# Reading a minibinder's interface, one trial at a time: a four helix bundle protein from Patescibacteria

The target is a four helix bundle protein from the Patescibacteria group; the sequence may cover only one of its domains.

Target sequence: MEYKQYRVRTPVKSFRDLEVYRQTILLSSEIFKFIPEIKRAKKDRCLLDEFEILYSLSKLIPKLIAESYGDRFSSNEMAFGKLEQAMRVIANIVAKIDFITATIGNSEIKEKLNKVLFKYQGQRVKINNLRRAWLRVYQERGGFQKREK
Starting minibinder: QSIYKKYMKKYNIDIDEEEFREFLLDQIESAINQKAQAYLEEGFDAKKIEKDLKSFLKKIEKLSLDKLVEVFDYLVNEPYFSFNKLREKLNQ

In silico complex, binder last:
């Protein structure tokens, strides 16, 4: 188990160093793996469409995280907004998974999707923690005082 | 037990206690690491931050499930927690 001994992480030098970026890429890959299997089955075009929408949503999250990191060098408010948007995309993913699992009868697919859903909820918490940490740095530098008008 | 079951209902999932414990440890470690990175960006001493980080992570590995839930809830609900406040929380 690669996580049983906690290690001090290296300083963040690019958006690729952000845990939430890497983990949400991996989650998007987990969603993608459903699509070839469903295509081969050819049993339900509507189900395939739902998974393709889910995959499209999943790709937005790491993109928003990467953009938010870059925004920190020009507009912290835009960076916070993009992290908040990433959390809203996760809410959309959760709703889509709930719809799919309420509609399908396949218990194996339901179980796999519910585990993906749980992992996304974990990432939503981590994204909010990242936003809070960046907000603290911004406030300690007097950032919001400059925006009071 | 009852707090574990309450969390399972809240997230609409069915995972065992060991998996839930690993989830909590991962969440707590991530939050502490993100705070440590923020301290480093503010110019705080890296050696002291890394020492505090290692101490916190070593302590949380030994906590009961109920205490891990307590720490997790604290970190989620306290947007401006500090390492000093976390130390107080861990010492009870």
């Amino acid at each position: 188990m690669e996580y049983k001994q906690y290690r001090v992480r290296t300083p963040v030098k690019s958006f690729r160093d952000l845990e939430v970026y890497r983990q949400t890429i991996l989650l998007s890959s987990e969603i993608f793996k459903f699509i070839p299997e469903i295509k081969r089955a050819k049993k339900d075009r509507c189900l395939l469409d739902e998974f393709e929408i889910l995959y499209s949503l999943s790709k937005l999250i790491p993109k928003l995280i990467a953009e938010s990191y870059g925004d920190r060098f020009s507009s912290n408010e835009m960076a916070f907004g993009k992290l908040e948007q990433a959390m809203r995309v996760i809410a959309n993913i959760v709703a889509k998974i709930d719809f799919i699992t309420a509609t399908i009868g396949n218990s194996e697919i339901k179980e796999k999707l519910n585990k993906v859903l749980f992992k996304y909820q974990g990432q939503r918490v981590k994204i909010n923690n990242l936003r809070r940490a960046w907000l603290r740095v911004y406030q300690e530098r007097g950032g919001f005082q400059k925006r009071e008008k | 037990q009852s707090i574990y079951k309450k969390y399972m209902k809240k997230y609409n999932i069915d995972i065992d206690e060991e998996e839930f414990r690993e989830f909590l440890l991962d969440q707590i470690e991530s939050a502490i690491n993100q705070k440590a990175q923020a301290y480093l960006e503010e110019g705080f001493d890296a050696k002291k931050i890394e020492k505090d980080l290692k101490s916190f992570l070593k302590k949380i590995e030994k906590l009961s499930l109920d205490k891990l839930v307590e720490v997790f809830d604290y970190l989620v609900n306290e947007p401006y927690f500090s390492f000093n406040k976390l130390r107080e929380k861990l010492n009870q």

Every structure here is computed, and every effect on binding comes from a structure prediction model's own scoring of the interface, not from a measurement.

## 1. F23I and E61N

The first trial changes F to I at position 23 and E to N at position 61. F23, on the binder's helix 2, packs against the target's F118 and G122. E61, on helix 3, only grazes the target's K4 and Y6.

Predicted binding is much weaker, and the starting design remains the incumbent. The model no longer places the variant with confidence, so there are no new contacts to read. Losing an aromatic ring beside F118 may contribute, but the two replacements came together.

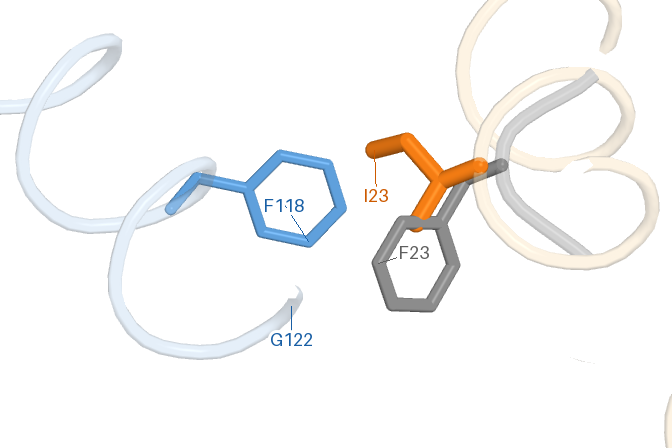
F23I on the binder, with the old side chain in gray, the new one in orange and the target's F118 and G122 in blue; the variant is laid onto the earlier design's pose. Only one of the repeated predictions is pictured each time, with dashes for its possible hydrogen bonds; only those that persist from model to model count as bonds in the text.

## 2. E41Y and Y80F

Here E becomes Y at position 41 and Y becomes F at position 80. E41, on helix 2, forms a salt bridge with the target's R72 and packs on its V137, while its backbone hydrogen-bonds to R141. Y80, in a loop, lightly contacts L135, R136 and Q139.

The variant is expected to be a weaker binder, so the incumbent stays. Y41 now packs on the target's R72 and F73, and F80 packs on L135 and R136. More contact does not rescue the design; a likely reason is that tyrosine lacks the negative charge that paired with R72.

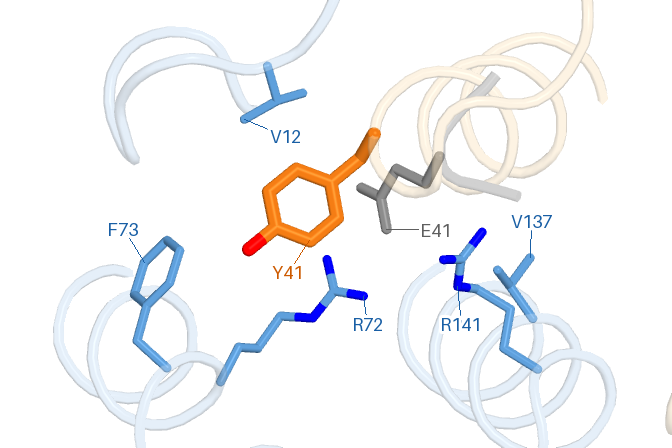
E41Y on the binder, with the target's V12, R72, F73, V137 and R141.

## 3. V76N and F83W

This trial replaces V with N at position 76 and F with W at position 83. V76, on helix 4, packs on the target's V125, and its backbone hydrogen-bonds to R132. F83, on helix 5, has no steady contact with the target.

Predicted binding is essentially unchanged, and neither replacement is kept. N76 holds the backbone bond to R132 but loses the packing on V125, and W83 still touches nothing steadily. Elsewhere, the binder's Y39 picks up V137 and E140 while E42 lets go of E140, which may be why little changes overall.

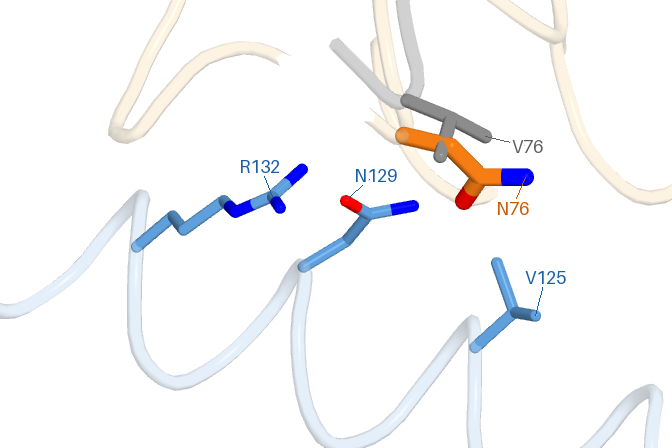
V76N on the binder, with the target's V125, N129 and R132.

## 4. Q34N and E50I

Q goes to N at position 34, and E to I at position 50. Q34, on helix 2, hydrogen-bonds through its side chain to the backbone of the target's K126 and L130, and packs on N129 and L130. E50, on helix 3, packs on V8.

The result is a weaker predicted binder, and the incumbent is untouched. N34 keeps only its packing on L130, and I50 has no steady contact. Asparagine carries the same amide on a shorter side chain, which probably costs it those hydrogen bonds.

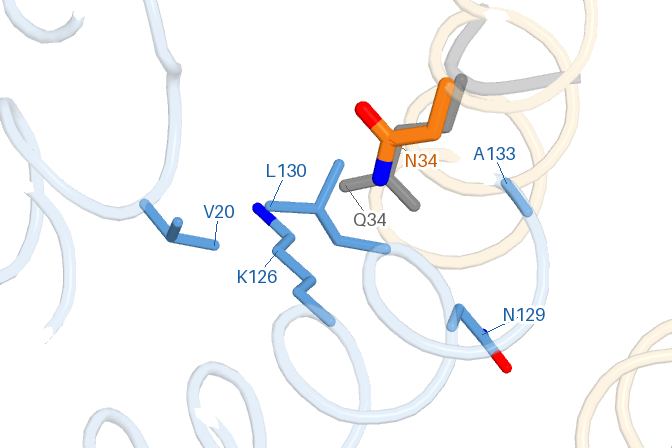
Q34N on the binder, with the target's V20, K126, N129, L130 and A133.

## 5. Q34H and E41Y

Position 34 is revisited, this time Q to H, together with E to Y at position 41. The old residues are the same as before: Q34 bonded to the backbone of K126 and L130, and E41 paired with R72.

Predicted binding drops sharply, and the incumbent holds. H34 packs on L130 without the hydrogen bonds, and Y41 only just reaches R72. Both lost polar links plausibly matter, though the pair cannot be separated.

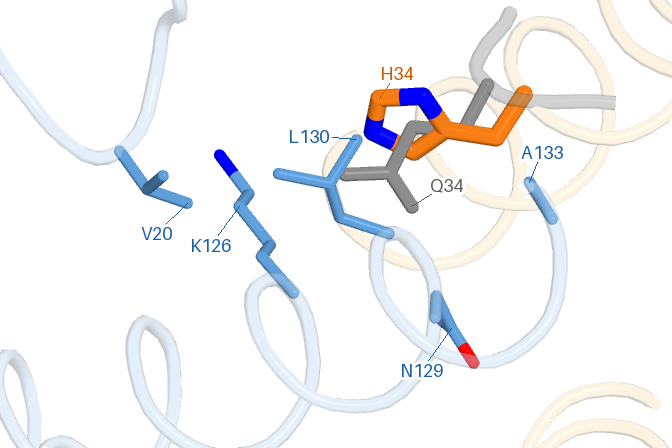
Q34H on the binder, with the target's V20, K126, N129, L130 and A133.

## 6. D26K and N77D

D becomes K at position 26 and N becomes D at position 77. D26, on helix 2, forms a salt bridge with the target's K126 but also sits near the like-charged E19. N77, in a loop, slightly touches R132.

This variant is expected to be a far weaker binder, and it is set aside. No trustworthy pose comes back, so the contacts cannot explain the loss. One candidate is charge: a lysine would face K126 with repulsion instead of attraction.

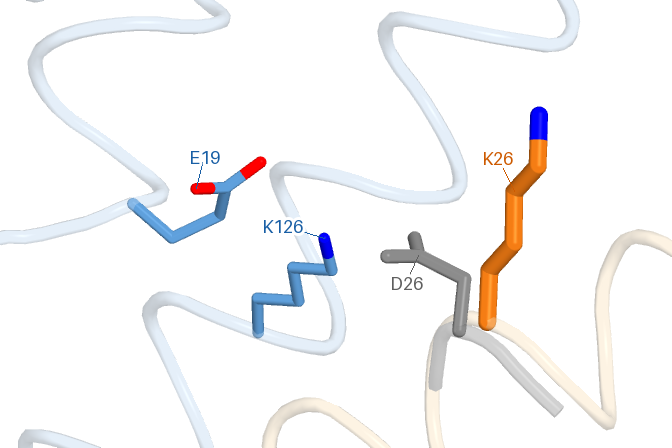
D26K on the binder, with the target's E19 and K126.

## 7. N33K and E42P

Two helix 2 residues change: N to K at position 33 and E to P at position 42. N33 packs on the target's R9. E42 forms a salt bridge with R136 and packs on E140, despite the like charge there.

Predicted binding is weaker, so the incumbent carries on. The binder shifts on the target; K33 finds no steady contact and P42 merely brushes V8 and R9. Proline cannot supply the negative charge that met R136, and it usually disrupts a helix, so it is a reasonable suspect.

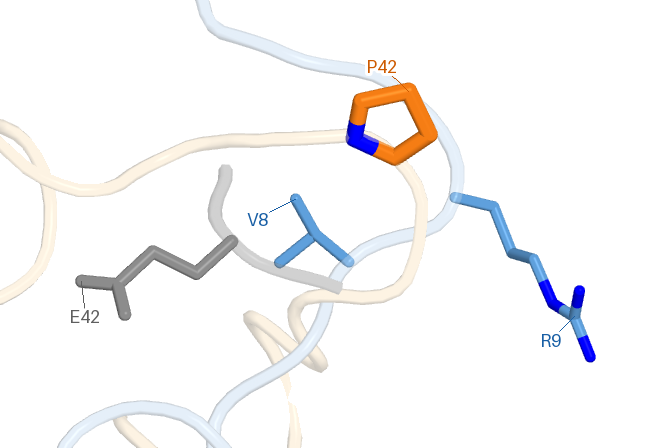
E42P on the binder, with the target's V8 and R9; the old binder is laid onto the new pose.

## 8. N33D and L57D

N goes to D at position 33, and L to D at position 57. N33 packs on the target's R9, and L57, on helix 3, packs on Y6.

The variant comes out as a weaker predicted binder, and neither replacement is adopted. Both aspartates form salt bridges with the target's R7, yet that does not pay off. Perhaps the greasy contact of L57 with Y6 is worth more than the added charge pairing, but the trial does not isolate it.

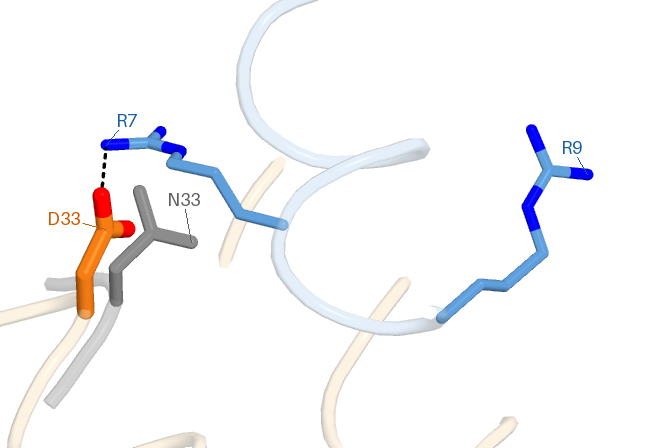
N33D on the binder, with the target's R7 and R9.

## 9. F23W and L25F

Position 23 returns, now F to W, alongside L to F at position 25. F23 packs on the target's F118 and G122; L25, also on helix 2, has no steady contact.

Again predicted binding is weaker, and the incumbent remains. W23 keeps both of its partners and F25 newly packs on Y6, but the binder's Q27 loses its hydrogen bond to the backbone of G122. The larger rings may crowd their neighbours.

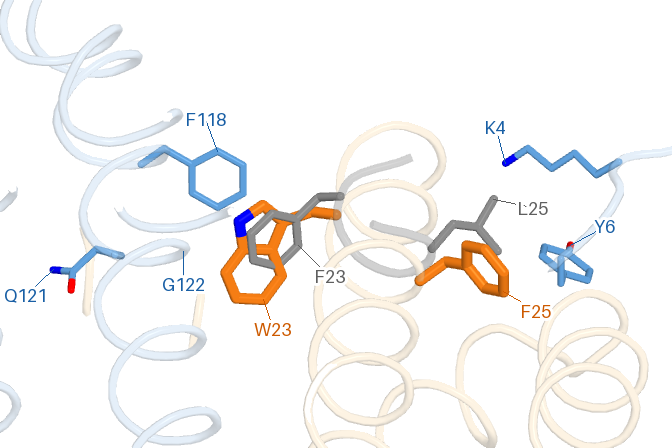
F23W and L25F on the binder, with the target's K4, Y6, F118, Q121 and G122.

## 10. V76N and E78G

V to N at position 76 is tried again, now with E to G at position 78. V76 packs on the target's V125 and hydrogen-bonds to R132 through its backbone. E78, in the loop after helix 4, makes no steady contact.

Predicted binding is stronger, and both replacements are carried forward in a new incumbent. N76 now hydrogen-bonds to N129, and the backbone of G78 bonds to R132. Since V76N brought no gain beside F83W, E78G or the combination looks important; glycine's flexibility may help the loop settle.

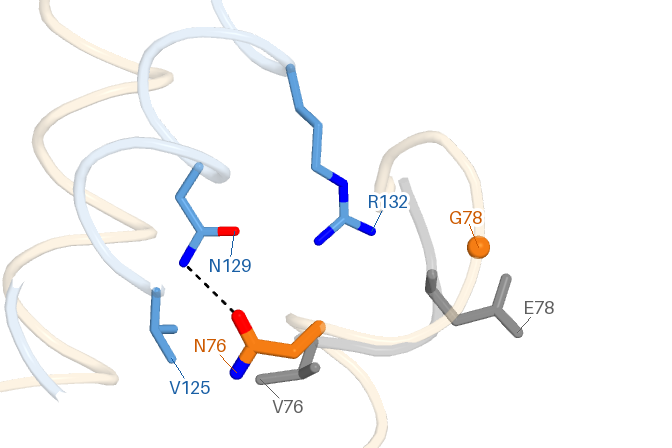
V76N and E78G on the binder, with the target's V125, N129 and R132.

## 11. Y39L and E42K

Working from the new incumbent, Y becomes L at position 39 and E becomes K at position 42, both on helix 2. Y39 packs on the target's R136, V137 and E140 and hydrogen-bonds to E140. E42 packs on V137.

The variant is expected to be a much weaker binder, and the incumbent stands. Its pose is too uncertain to show what replaced those contacts. Leucine cannot make the tyrosine's hydrogen bond, and lysine adds positive charge to an arginine-rich area, so either could be at fault.

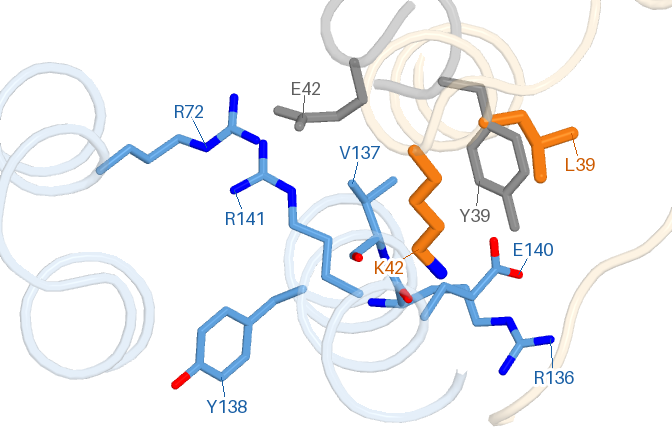
Y39L and E42K on the binder, with the target's R72, R136, V137, Y138, E140 and R141; the variant is laid onto the earlier design's pose.

## 12. Q27W and E61F

Q changes to W at position 27 and E to F at position 61. Q27, on helix 2, hydrogen-bonds to the backbone of the target's G122 and packs on G122, V125 and K126. E61 packs on Y6.

Predicted binding is far weaker, and the replacements are dropped. W27 packs on F118, G122 and K126 but no longer hydrogen-bonds, while F61 stays on Y6. The binder's E29 also loses its salt bridge with R9. Bulk seems a poor substitute for these polar links.

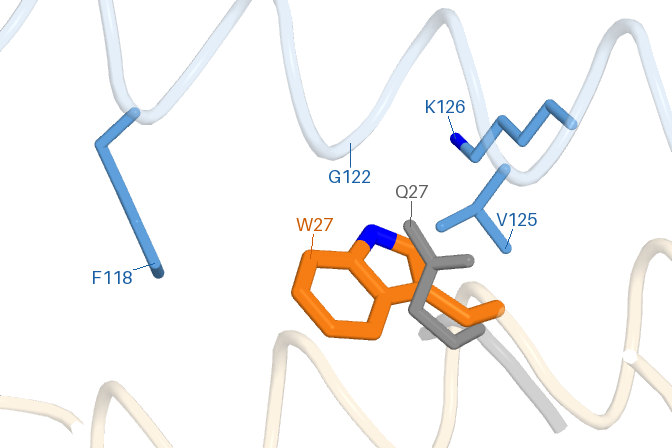
Q27W on the binder, with the target's F118, G122, V125 and K126.

## 13. I13W and S30Y

I goes to W at position 13, in a loop, and S to Y at position 30, on helix 2. I13 packs on the target's F118; S30 hydrogen-bonds to E19 and packs on K126.

The outcome is weaker predicted binding, with the incumbent unchanged. W13 stays on F118 and gains a hydrogen bond to Q121, while Y30 packs on E19 and K126 without the old bond. The binder's Y11 also loses F118 and Q121, perhaps displaced by the added bulk.

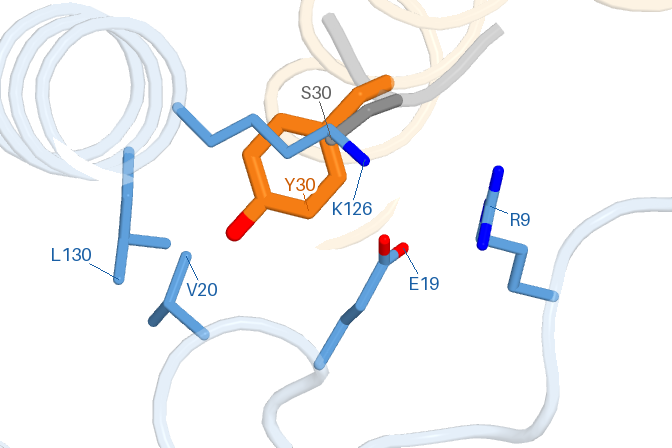
S30Y on the binder, with the target's R9, E19, V20, K126 and L130.

## 14. Y11F and L75I

Y becomes F at position 11, on helix 1, and L becomes I at position 75, on helix 4. Y11 packs on the target's F118 and Q121, and L75 hydrogen-bonds to R132 through its backbone.

This variant is expected to be a stronger binder, so both replacements join the incumbent. The listed contacts at both positions are unchanged and do not explain the gain. One possibility is that F11, lacking the hydroxyl, is better suited to greasy F118.

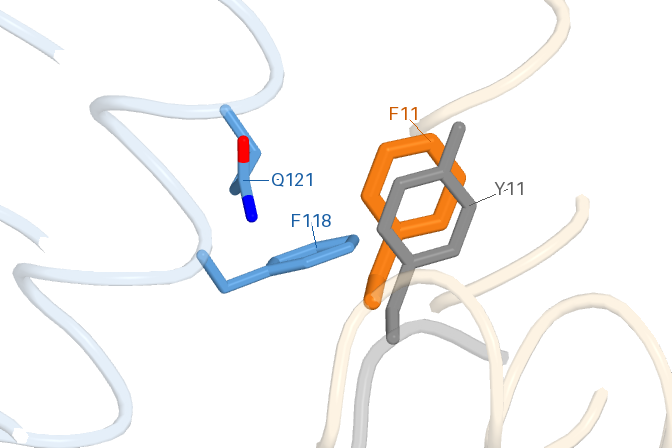
Y11F on the binder, with the target's F118 and Q121.

## 15. E42H and Y80P

E to H at position 42 is paired with Y to P at position 80. In the incumbent, E42 forms salt bridges with the target's R72 and R141, packs on V137 and has a backbone bond to R141. Y80 packs on R132, A133 and R136.

Predicted binding weakens, and the incumbent is kept. H42 retains V137 and the backbone bond but loses both salt bridges; P80 keeps R132 and R136 but not A133. The missing negative charge is a likely cost.

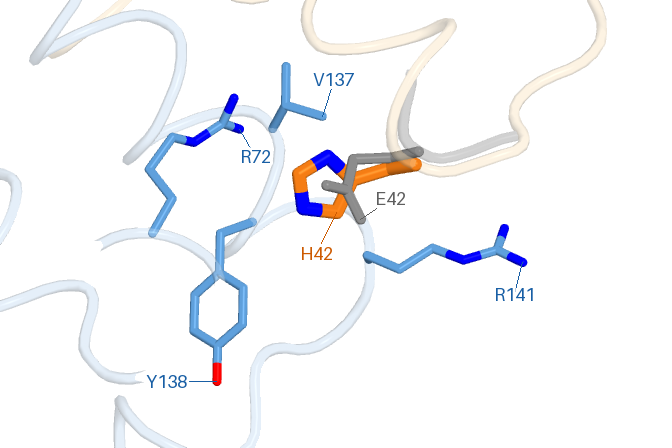
E42H on the binder, with the target's R72, V137, Y138 and R141.

## The final design

The best design overall is the one from trial 14, carrying Y11F, L75I, V76N and E78G. Its predicted binding is far stronger than the starting design's.

Final sequence: QSIYKKYMKKFNIDIDEEEFREFLLDQIESAINQKAQAYLEEGFDAKKIEKDLKSFLKKIEKLSLDKLVEVFDYINNGPYFSFNKLREKLNQ

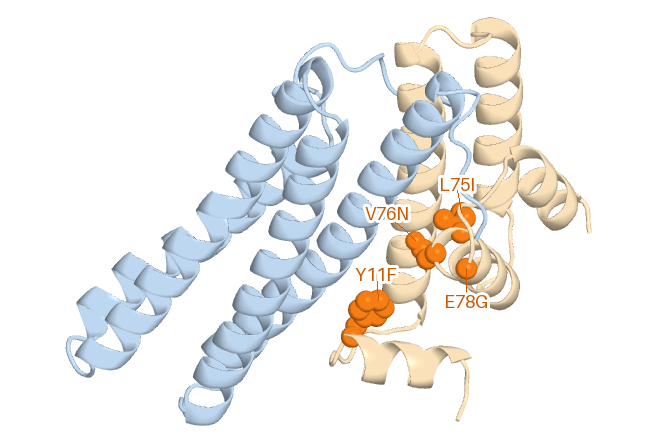
The whole final complex, with the target in pale blue, the binder in pale orange and the side chains that differ from the start as orange spheres.

## What this target wants from a binder

The binder's helix 2 carries most of the interface. Around the target's F118, the predictions favor hydrophobic side chains at binder positions 11, 13, 15 and 23. F23 fares best as phenylalanine: isoleucine and tryptophan both came with losses, each alongside a second replacement.

Next to this patch, polar side chains that reach the target's backbone look valuable. Q27 and Q34 do this, and neither a bulkier ring at 27 nor asparagine or histidine at 34 kept those bonds. Around the target's R72, R136 and R141, the predictions favor glutamate at 41 and 42. Tyrosine at 41 and proline, lysine or histidine at 42 all appeared in weaker designs, though never alone.

Near R132, N76 and G78 work well together, with the glycine's backbone making the contact. Near the target's R7 and R9, N33 is best left alone, since neither lysine nor aspartate helped in its pairing.

What to avoid, then, is positive charge facing the target's arginines and K126, extra bulk where a polar side chain already bonds, and the assumption that a new contact means a better binder. Several weaker variants gained contacts, and because every trial changed two residues, these lessons remain inferences.